The target is a ferredoxin from the Terrabacteria group, or possibly one domain of that protein: MTNSPIPASSTSETALQQGVLQQSVDALALTSIQRHVLICADQSIPKCCDKAASLEAWDYLKNRLKELKLDIPTAERPTSIFRTKVHCLRVCQKGPILLVYPDGVWYHSATPSVIERIIQEHLIGGQVVEEYAFLSHPLPDLPQP

The starting design is a 63-residue minibinder: GSEREKRRRFYATIDEFYEKIKAGMSEEEFREEVRRVVREKGLDEKEFLKIAEYLYKFVRKNQ

The two are predicted to dock like this:
Amino acid sequence: MTNSPIPASSTSETALQQGVLQQSVDALALTSIQRHVLICADQSIPKCCDKAASLEAWDYLKNRLKELKLDIPTAERPTSIFRTKVHCLRVCQKGPILLVYPDGVWYHSATPSVIERIIQEHLIGGQVVEEYAFLSHPLPDLPQP
Amino acid sequence: GSEREKRRRFYATIDEFYEKIKAGMSEEEFREEVRRVVREKGLDEKEFLKIAEYLYKFVRKNQ
Repeated sequence: MTNSPIPASSTSETALQQGVLQQSVDALALTSIQRHVLICADQSIPKCCDKAASLEAWDYLKNRLKELKLDIPTAERPTSIFRTKVHCLRVCQKGPILLVYPDGVWYHSATPSVIERIIQEHLIGGQVVEEYAFLSHPLPDLPQP
Repeated sequence: GSEREKRRRFYATIDEFYEKIKAGMSEEEFREEVRRVVREKGLDEKEFLKIAEYLYKFVRKNQ
């Protein structure tokens, strides 16, 4: 009675999985991100604001960042601003709630006109929009290799 | 300072203008209202128009 060899190819599967994820990393330019904007929108139970209003704010943020080319890196600015719609940021008052990391600035009442001001003054101009900010808690720097 | 107050006034005007756009504006009414507001409040016309035009297009595209 002879034993059949069992093929091993775990290296090939790992390389394939890394290749698929690397395509996403490249396509989304994930390593160019220097700011991440999160907005609470599209909640099934809209406690912080009307669902339609939160979706309007999300659409404005997404489309305006794209129109200004802030969501992709450029030769003049090799960084980008990433944006994510989340169902809950756990602050259920005075929505839409908008959060900017790593700055750690939390905004209330982020309607389209307020988002426009945040884009121009904070994301482009580097100045927090104090009228709508209710917390500034920058994330700590991480050690660099 | 005075620069910060000018920026607040500018964006307060943008917010009021956005509400008017959402209530309904023809393109002719939009252009007339931009001229009126810029003159009355002493705004930078080029900067205001850039934002106002985007807001107008945004609202119209979603209606």

The site is a helical surface of the target. One side includes L55, E56, D59, Y60, N63, R64 and E67, and the other P112, S113, E116, R117, Q120, E121 and Y132. All structures and binding effects described here come from computation, and none has been measured.

The binder initially meets this surface with its first and third helices. On helix 1, R8 forms a salt bridge with target E131, Y11 lies against R117, Q120 and E121, and D15 hydrogen-bonds to S113. Binder Y18 touches P112 and hydrogen-bonds to E56, which also pairs with binder K22. On helix 3, I51 contacts target E116, while Y54, L55 and F58 gather around target Y60. Each variant is compared with its parent, the best design up to that point, and mutations always refer to the binder.

## Variant 1: Y11W

With Y11W, the modelled interaction gets much stronger. The tryptophan on helix 1 keeps the tyrosine's contacts with target R117, Q120 and E121, extends to E116 and adds a hydrogen bond to E121. An indole suits such a surface, since its broad face can cover the aliphatic parts of long polar side chains while its NH donates to a carboxylate. These gains apparently outweigh some loosening elsewhere, including the loss of the hydrogen bond from binder Y18 to target E56. This variant becomes the parent.

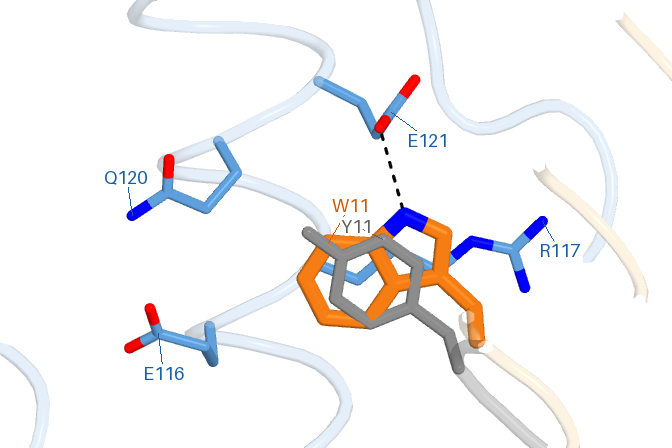
Y11W is shown with the old side chain in gray, the new one in orange, and target E116, R117, Q120 and E121 in blue. Dashes in these pictures mark polar contacts in a single prediction; some don't hold up in repeat predictions, and the text doesn't count them.

## Variant 2: D15E

D15E is predicted to stabilize the complex. The aspartate on helix 1 hydrogen-bonds to target S113, whereas the longer glutamate reaches Y132, resting against it and forming a hydrogen bond there. The new reach may account for the gain, although it also brings the carboxylate near the like charge of target E131. Glutamate's greater preference for helices could help as well. The mutation is carried forward.

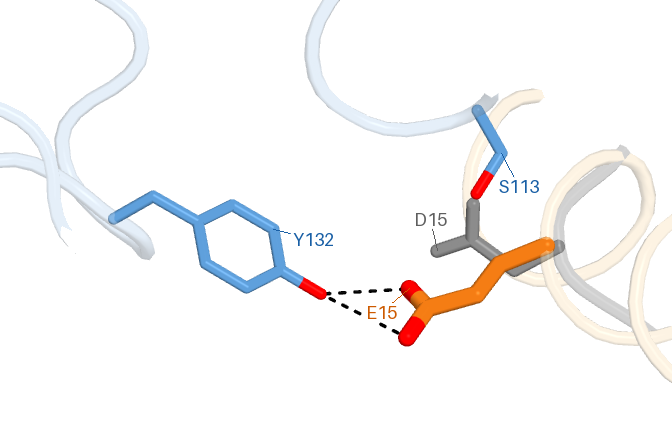
Close-up of D15E with target S113 and Y132.

## Variant 3: E15V/Y18T/F58H

Combining E15V, Y18T and F58H makes the modelled interaction far weaker. The binder can no longer be placed reliably on the target, so the new side chains have no interpretable contacts. In the parent, E15 engages target Y132, Y18 covers P112 and S113, and F58 on helix 3 lies against E56, D59, Y60 and P112. The variant shrinks one aromatic residue, makes another more polar, and puts two β-branched residues into a helix. Any of these could contribute, and the parent is retained.

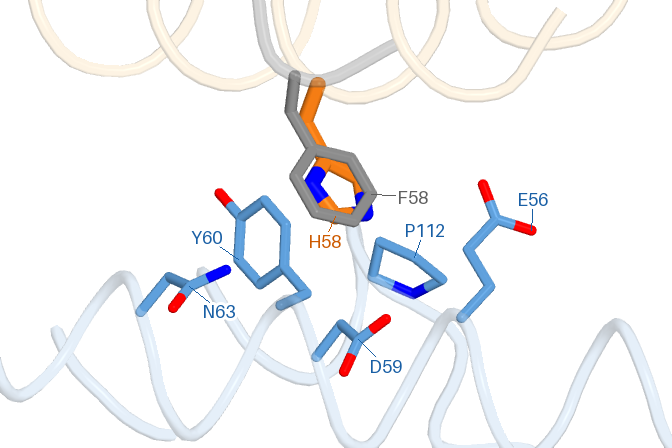
Close-up of F58H with target E56, D59, Y60, N63 and P112.

## Variant 4: Y54F/L55M/N62R

The modelled interaction gets stronger with Y54F/L55M/N62R, all on helix 3. F54 keeps the tyrosine's contacts with target Y60, R64 and E67 and adds N63. M55 stays against Y60 but exchanges P112 for S113 and E116. N62 has no lasting contact, whereas R62 lies along target E56 and forms a salt bridge with D59, a natural fit for this acidic patch.

Meanwhile, binder E15 loses its hydrogen bond to Y132, moves away from E131 and settles against S113, which Y18 leaves. The gain cannot be assigned to any single mutation, and all three pass into the new parent.

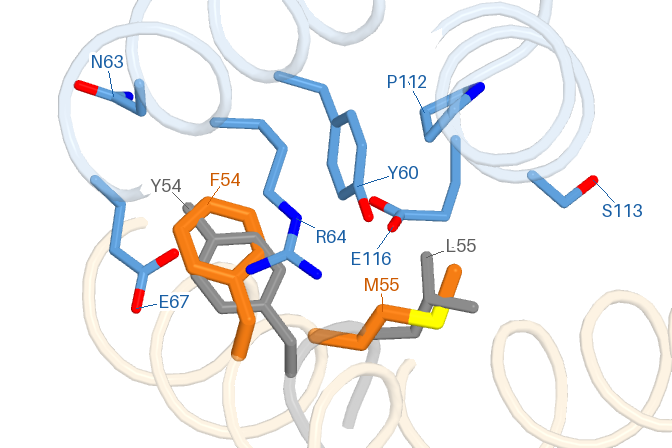
Y54F and L55M are shown with target Y60, N63, R64, E67, P112, S113 and E116.

## Variant 5: Y18N

Y18N is predicted to destabilize the complex severely. In the parent, the tyrosine rests on target P112 and again hydrogen-bonds to E56, but the short asparagine holds on to neither. Binder E15 also leaves S113, and the salt bridge from K22 to E56 breaks. New contacts from binder R4, I51 and F58 do not compensate. Aromatic rings stack well against proline, so removing this one plausibly takes away a support for helix 1. Y18 is kept.

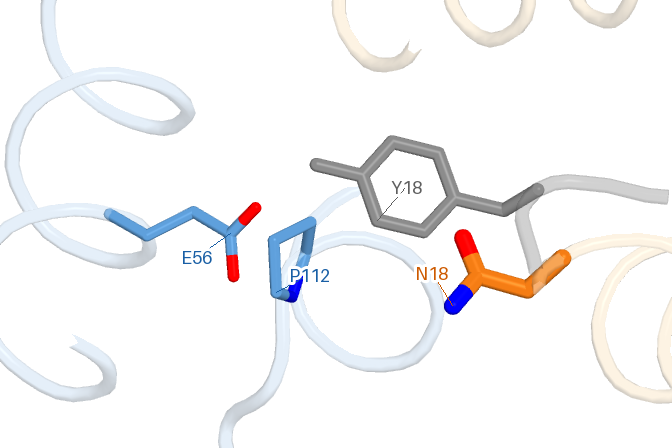
Close-up of Y18N with target E56 and P112.

## Variant 6: M55Q

M55Q leaves the modelled interaction essentially unchanged. Methionine touches target Y60, S113 and E116, while glutamine keeps only the contact with Y60 and forms a hydrogen bond to it. The side chains are similar in length, and the polar bond may offset the lost packing. With no predicted advantage for glutamine, the parent keeps M55.

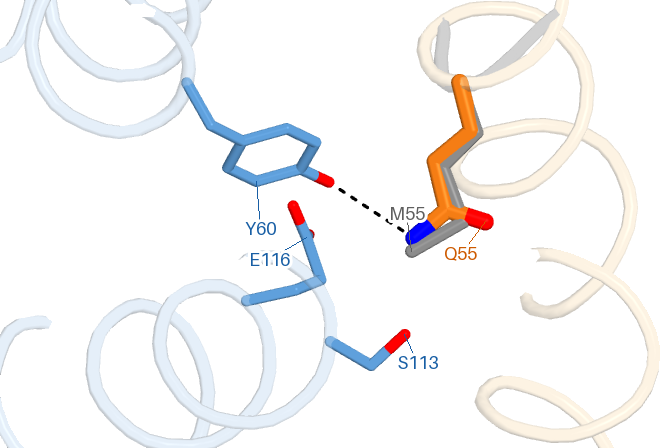
Close-up of M55Q with target Y60, S113 and E116.

## Variant 7: K22A

Predicted stability is about the same with K22A. The lysine's salt bridge to target E56 disappears, and alanine makes no persistent contact in its place. Exposed ion pairs often contribute little because water competes for both charges, which may be the case here. The result also suggests that losing this bridge is not the main cost of Y18N. The parent is unchanged.

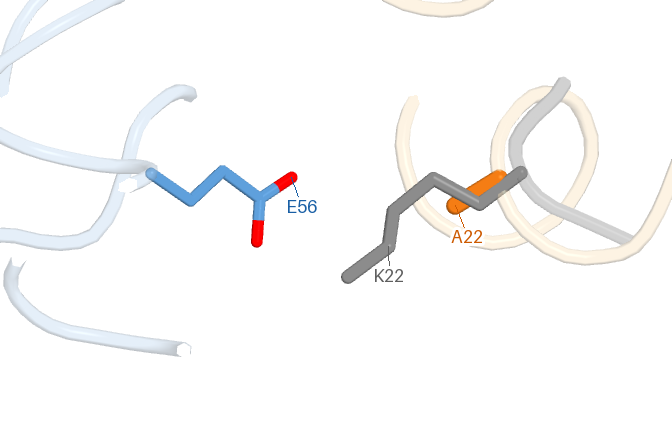
Close-up of K22A with target E56.

## Variant 8: W11E

With W11E, the modelled interaction gets much weaker. Glutamate still touches target R117 and E121, and both it and binder E15 form salt bridges with R117. However, the tryptophan's contacts with E116 and Q120 are gone, and a like charge near E121 replaces the hydrogen bond. A parent salt bridge from binder R7 to E121 also breaks, and M55 loses S113 and E116. Pairing with R117 seems a poor substitute for a broad ring on a patch that also carries acidic residues. W11 stays.

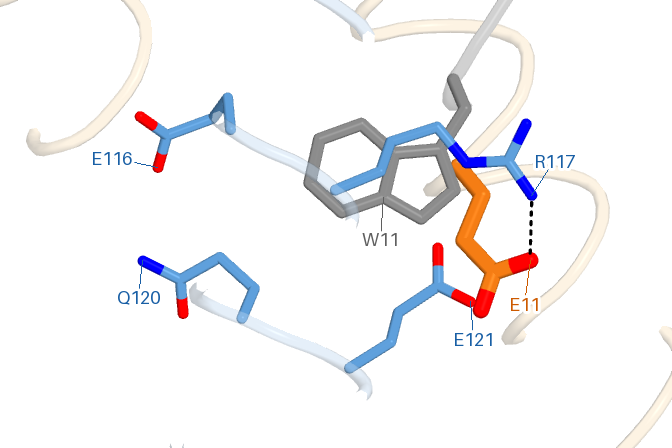
Close-up of W11E with target E116, R117, Q120 and E121.

## Variant 9: Y18F

Y18F has no appreciable effect on the predicted stability of the complex. Phenylalanine preserves the contact with target P112 but lacks the hydroxyl that bonds to E56. Set beside the large loss with asparagine, this points to the ring as the important part of residue 18, with the hydrogen bond dispensable. The parent retains tyrosine.

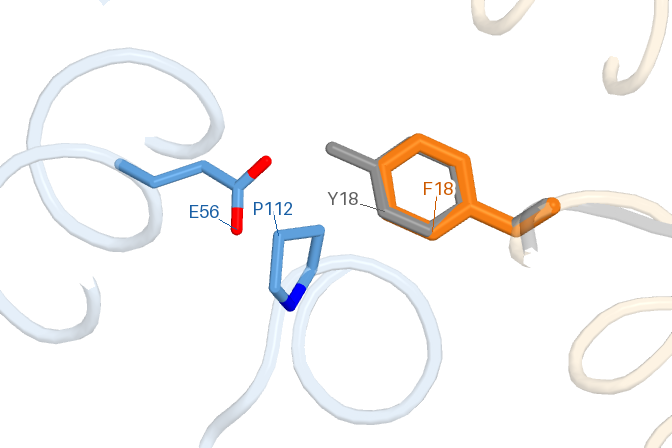
Close-up of Y18F with target E56 and P112.

## Variant 10: E15Q

The modelled interaction holds steady with E15Q. Glutamine lies against target S113 just as glutamate does, so the negative charge appears unnecessary in this parent. That would fit the earlier benefit of D15E arising from length or helix preference. The salt bridge from binder R7 to target E121 is lost without an evident net cost. E15Q is not adopted.

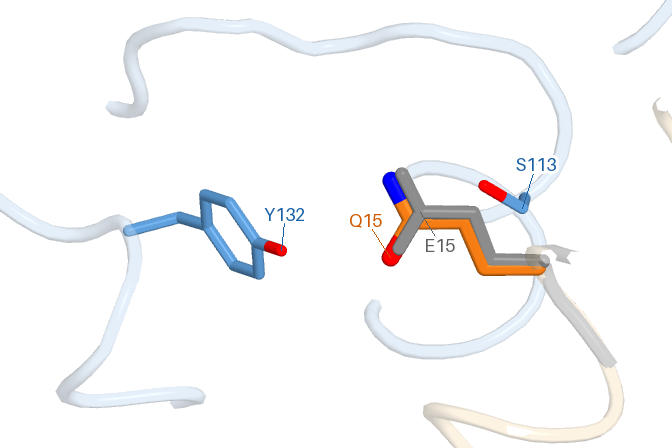
Close-up of E15Q with target S113 and Y132.

## Variant 11: W11F/M55F/F58Y

Together, W11F, M55F and F58Y are predicted to destabilize the complex substantially. F11 touches the same target residues as tryptophan but cannot hydrogen-bond to E121. The bulkier F55 keeps Y60 and S113 while trading E116 for P112. Y58 shifts from E56 toward N63 and hydrogen-bonds to the backbone of D59 and Y60.

Elsewhere, binder R8 comes near the like charge of target R117, R7 loses its bridge to E121, and F54 loses N63. The missing indole NH and crowding around target Y60 are both possible causes, but the variant does not separate them. None of these mutations is kept.

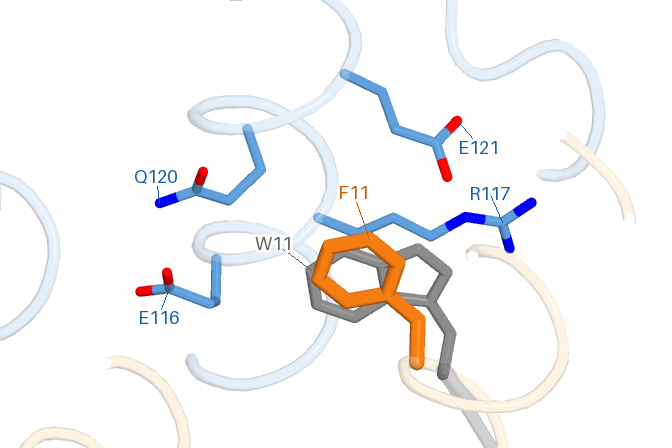
Close-up of W11F with target E116, R117, Q120 and E121.

## Variant 12: E15L/K22R/F54L

E15L/K22R/F54L greatly weakens the modelled interaction. L15 only grazes target S113, V114 and Y132, while R22 preserves the salt bridge with E56. L54 retains R64 but gives up the phenylalanine's contacts with Y60, N63 and E67. Binder W11 also loses its packing against E121, although Y18 gains S113 and F58 gains P112. The most conspicuous loss of contact is at position 54, but this variant alone cannot assign the cause. The parent stands.

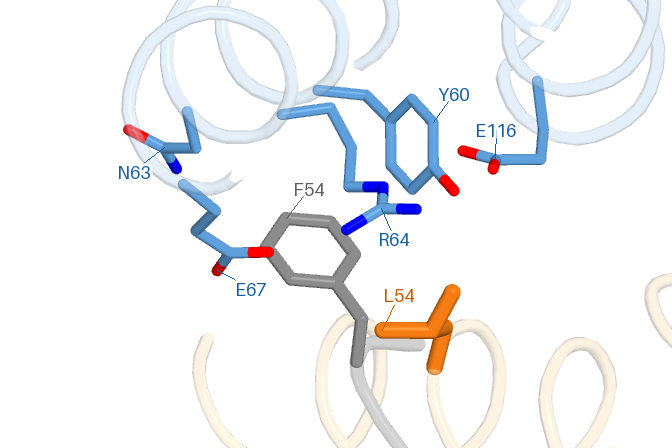
Close-up of F54L with target Y60, N63, R64, E67 and E116.

## Variant 13: K50S

K50S neither stabilizes nor destabilizes the predicted complex to any clear degree. Lysine and serine at this helix 3 position both make only marginal contact with target R64. The position appears to lie at the edge of the interface, where length and charge matter little. K50 remains.

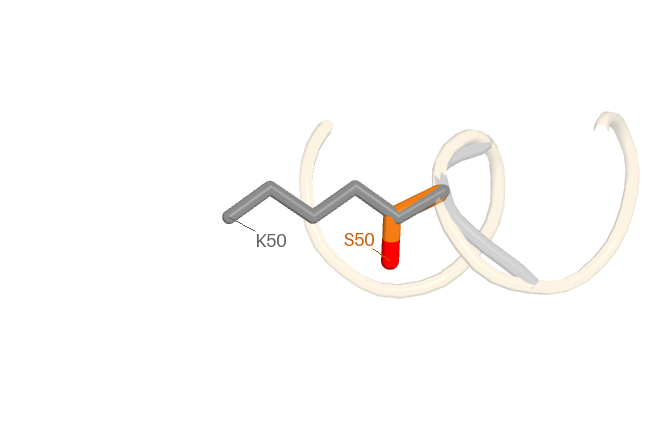
Close-up of K50S, with no target residue near enough to be drawn.

## Variant 14: F54L

On its own, F54L makes the modelled interaction weaker. Leucine again touches only target R64, losing Y60, N63 and E67, which suggests that hydrophobicity cannot replace the ring's reach and flat shape. Binder E15 moves from S113 to Y132 and pairs with R117, without making up the difference. The loss is smaller than in variant 12, so E15L, K22R or both probably add to the cost there. F54 is retained.

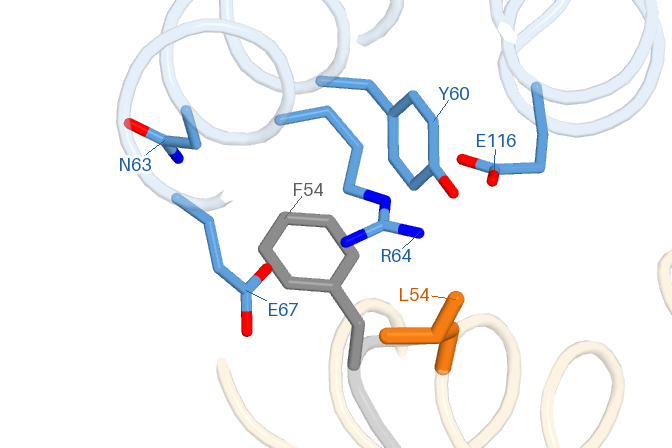
F54L is shown alongside target Y60, N63, R64, E67 and E116.

## Variant 15: F54R

F54R is predicted to destabilize the complex. Arginine forms a salt bridge with target E67 but also lies against R64, placing positive charges close together, and it loses Y60 and N63. Binder M55 loses E116, and E15 bonds to R117 and Y132 while approaching the like charge of E131. Repulsion may contribute, although the neutral leucine also fares worse, making lost ring packing the more general explanation. The mutation is not carried forward.

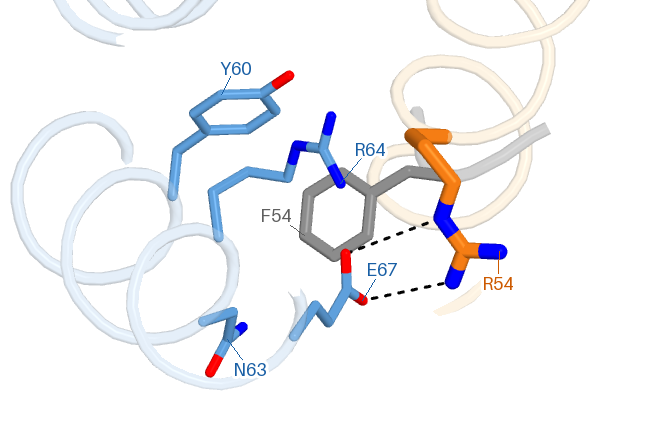
Close-up of F54R with target Y60, N63, R64 and E67.

## Variant 16: F54M

The modelled interaction gets weaker with F54M. Methionine reaches target R64 and E67 but not Y60 or N63, and added contacts from binder E15 to Y132 and from Y18 to S113 do not restore the balance. Leucine, arginine and methionine all lose Y60 and N63, suggesting that a ring is needed to span this part of the site. The parent keeps F54.

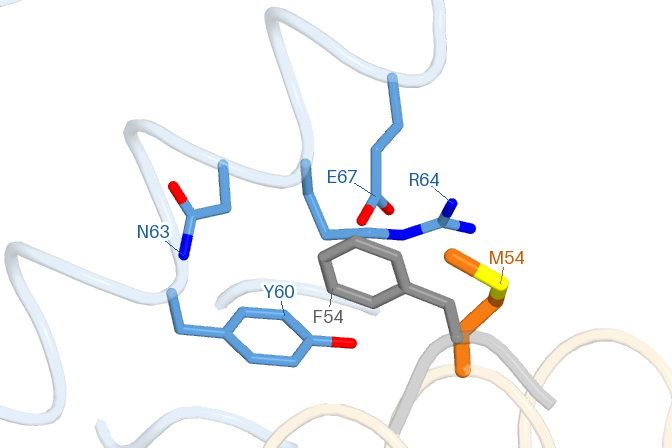
Close-up of F54M with target Y60, N63, R64 and E67.

## Final design and site preferences

The best design overall is variant 4, which carries Y11W/D15E/Y54F/L55M/N62R: GSEREKRRRFWATIEEFYEKIKAGMSEEEFREEVRRVVREKGLDEKEFLKIAEFMYKFVRKRQ

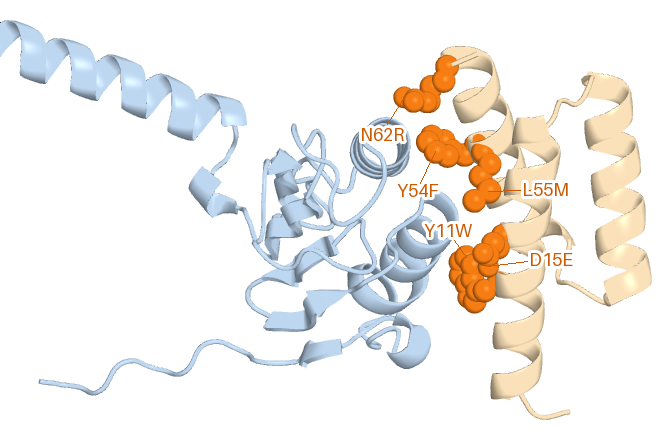
The final complex is shown with the target in pale blue, the binder in pale orange, and side chains that differ from the start as orange spheres.

Its modelled interaction is far stronger than that of the starting design, and its interface is predicted with confidence.

The predictions favor aromatic side chains at the core of this interface. Binder position 11 does best with tryptophan, which covers target E116, R117, Q120 and E121 and hydrogen-bonds to E121. Position 18 favors a ring against P112, either tyrosine or phenylalanine. Position 54 favors phenylalanine, spanning Y60, N63, R64 and E67, over the nonaromatic residues tried. F58 lies against E56, D59 and Y60, but it is changed only in combinations, so its own contribution is uncertain.

Around these rings, the predictions accept glutamate or glutamine at binder position 15 and methionine or glutamine at 55. R62 complements target E56 and D59, though its benefit is not isolated, and positions 22 and 50 tolerate small residues. The changes to avoid are an acid at 11, a short polar residue at 18 and loss of the ring at 54. At both 11 and 54, a new salt bridge fails to repay the predicted cost of removing an aromatic side chain.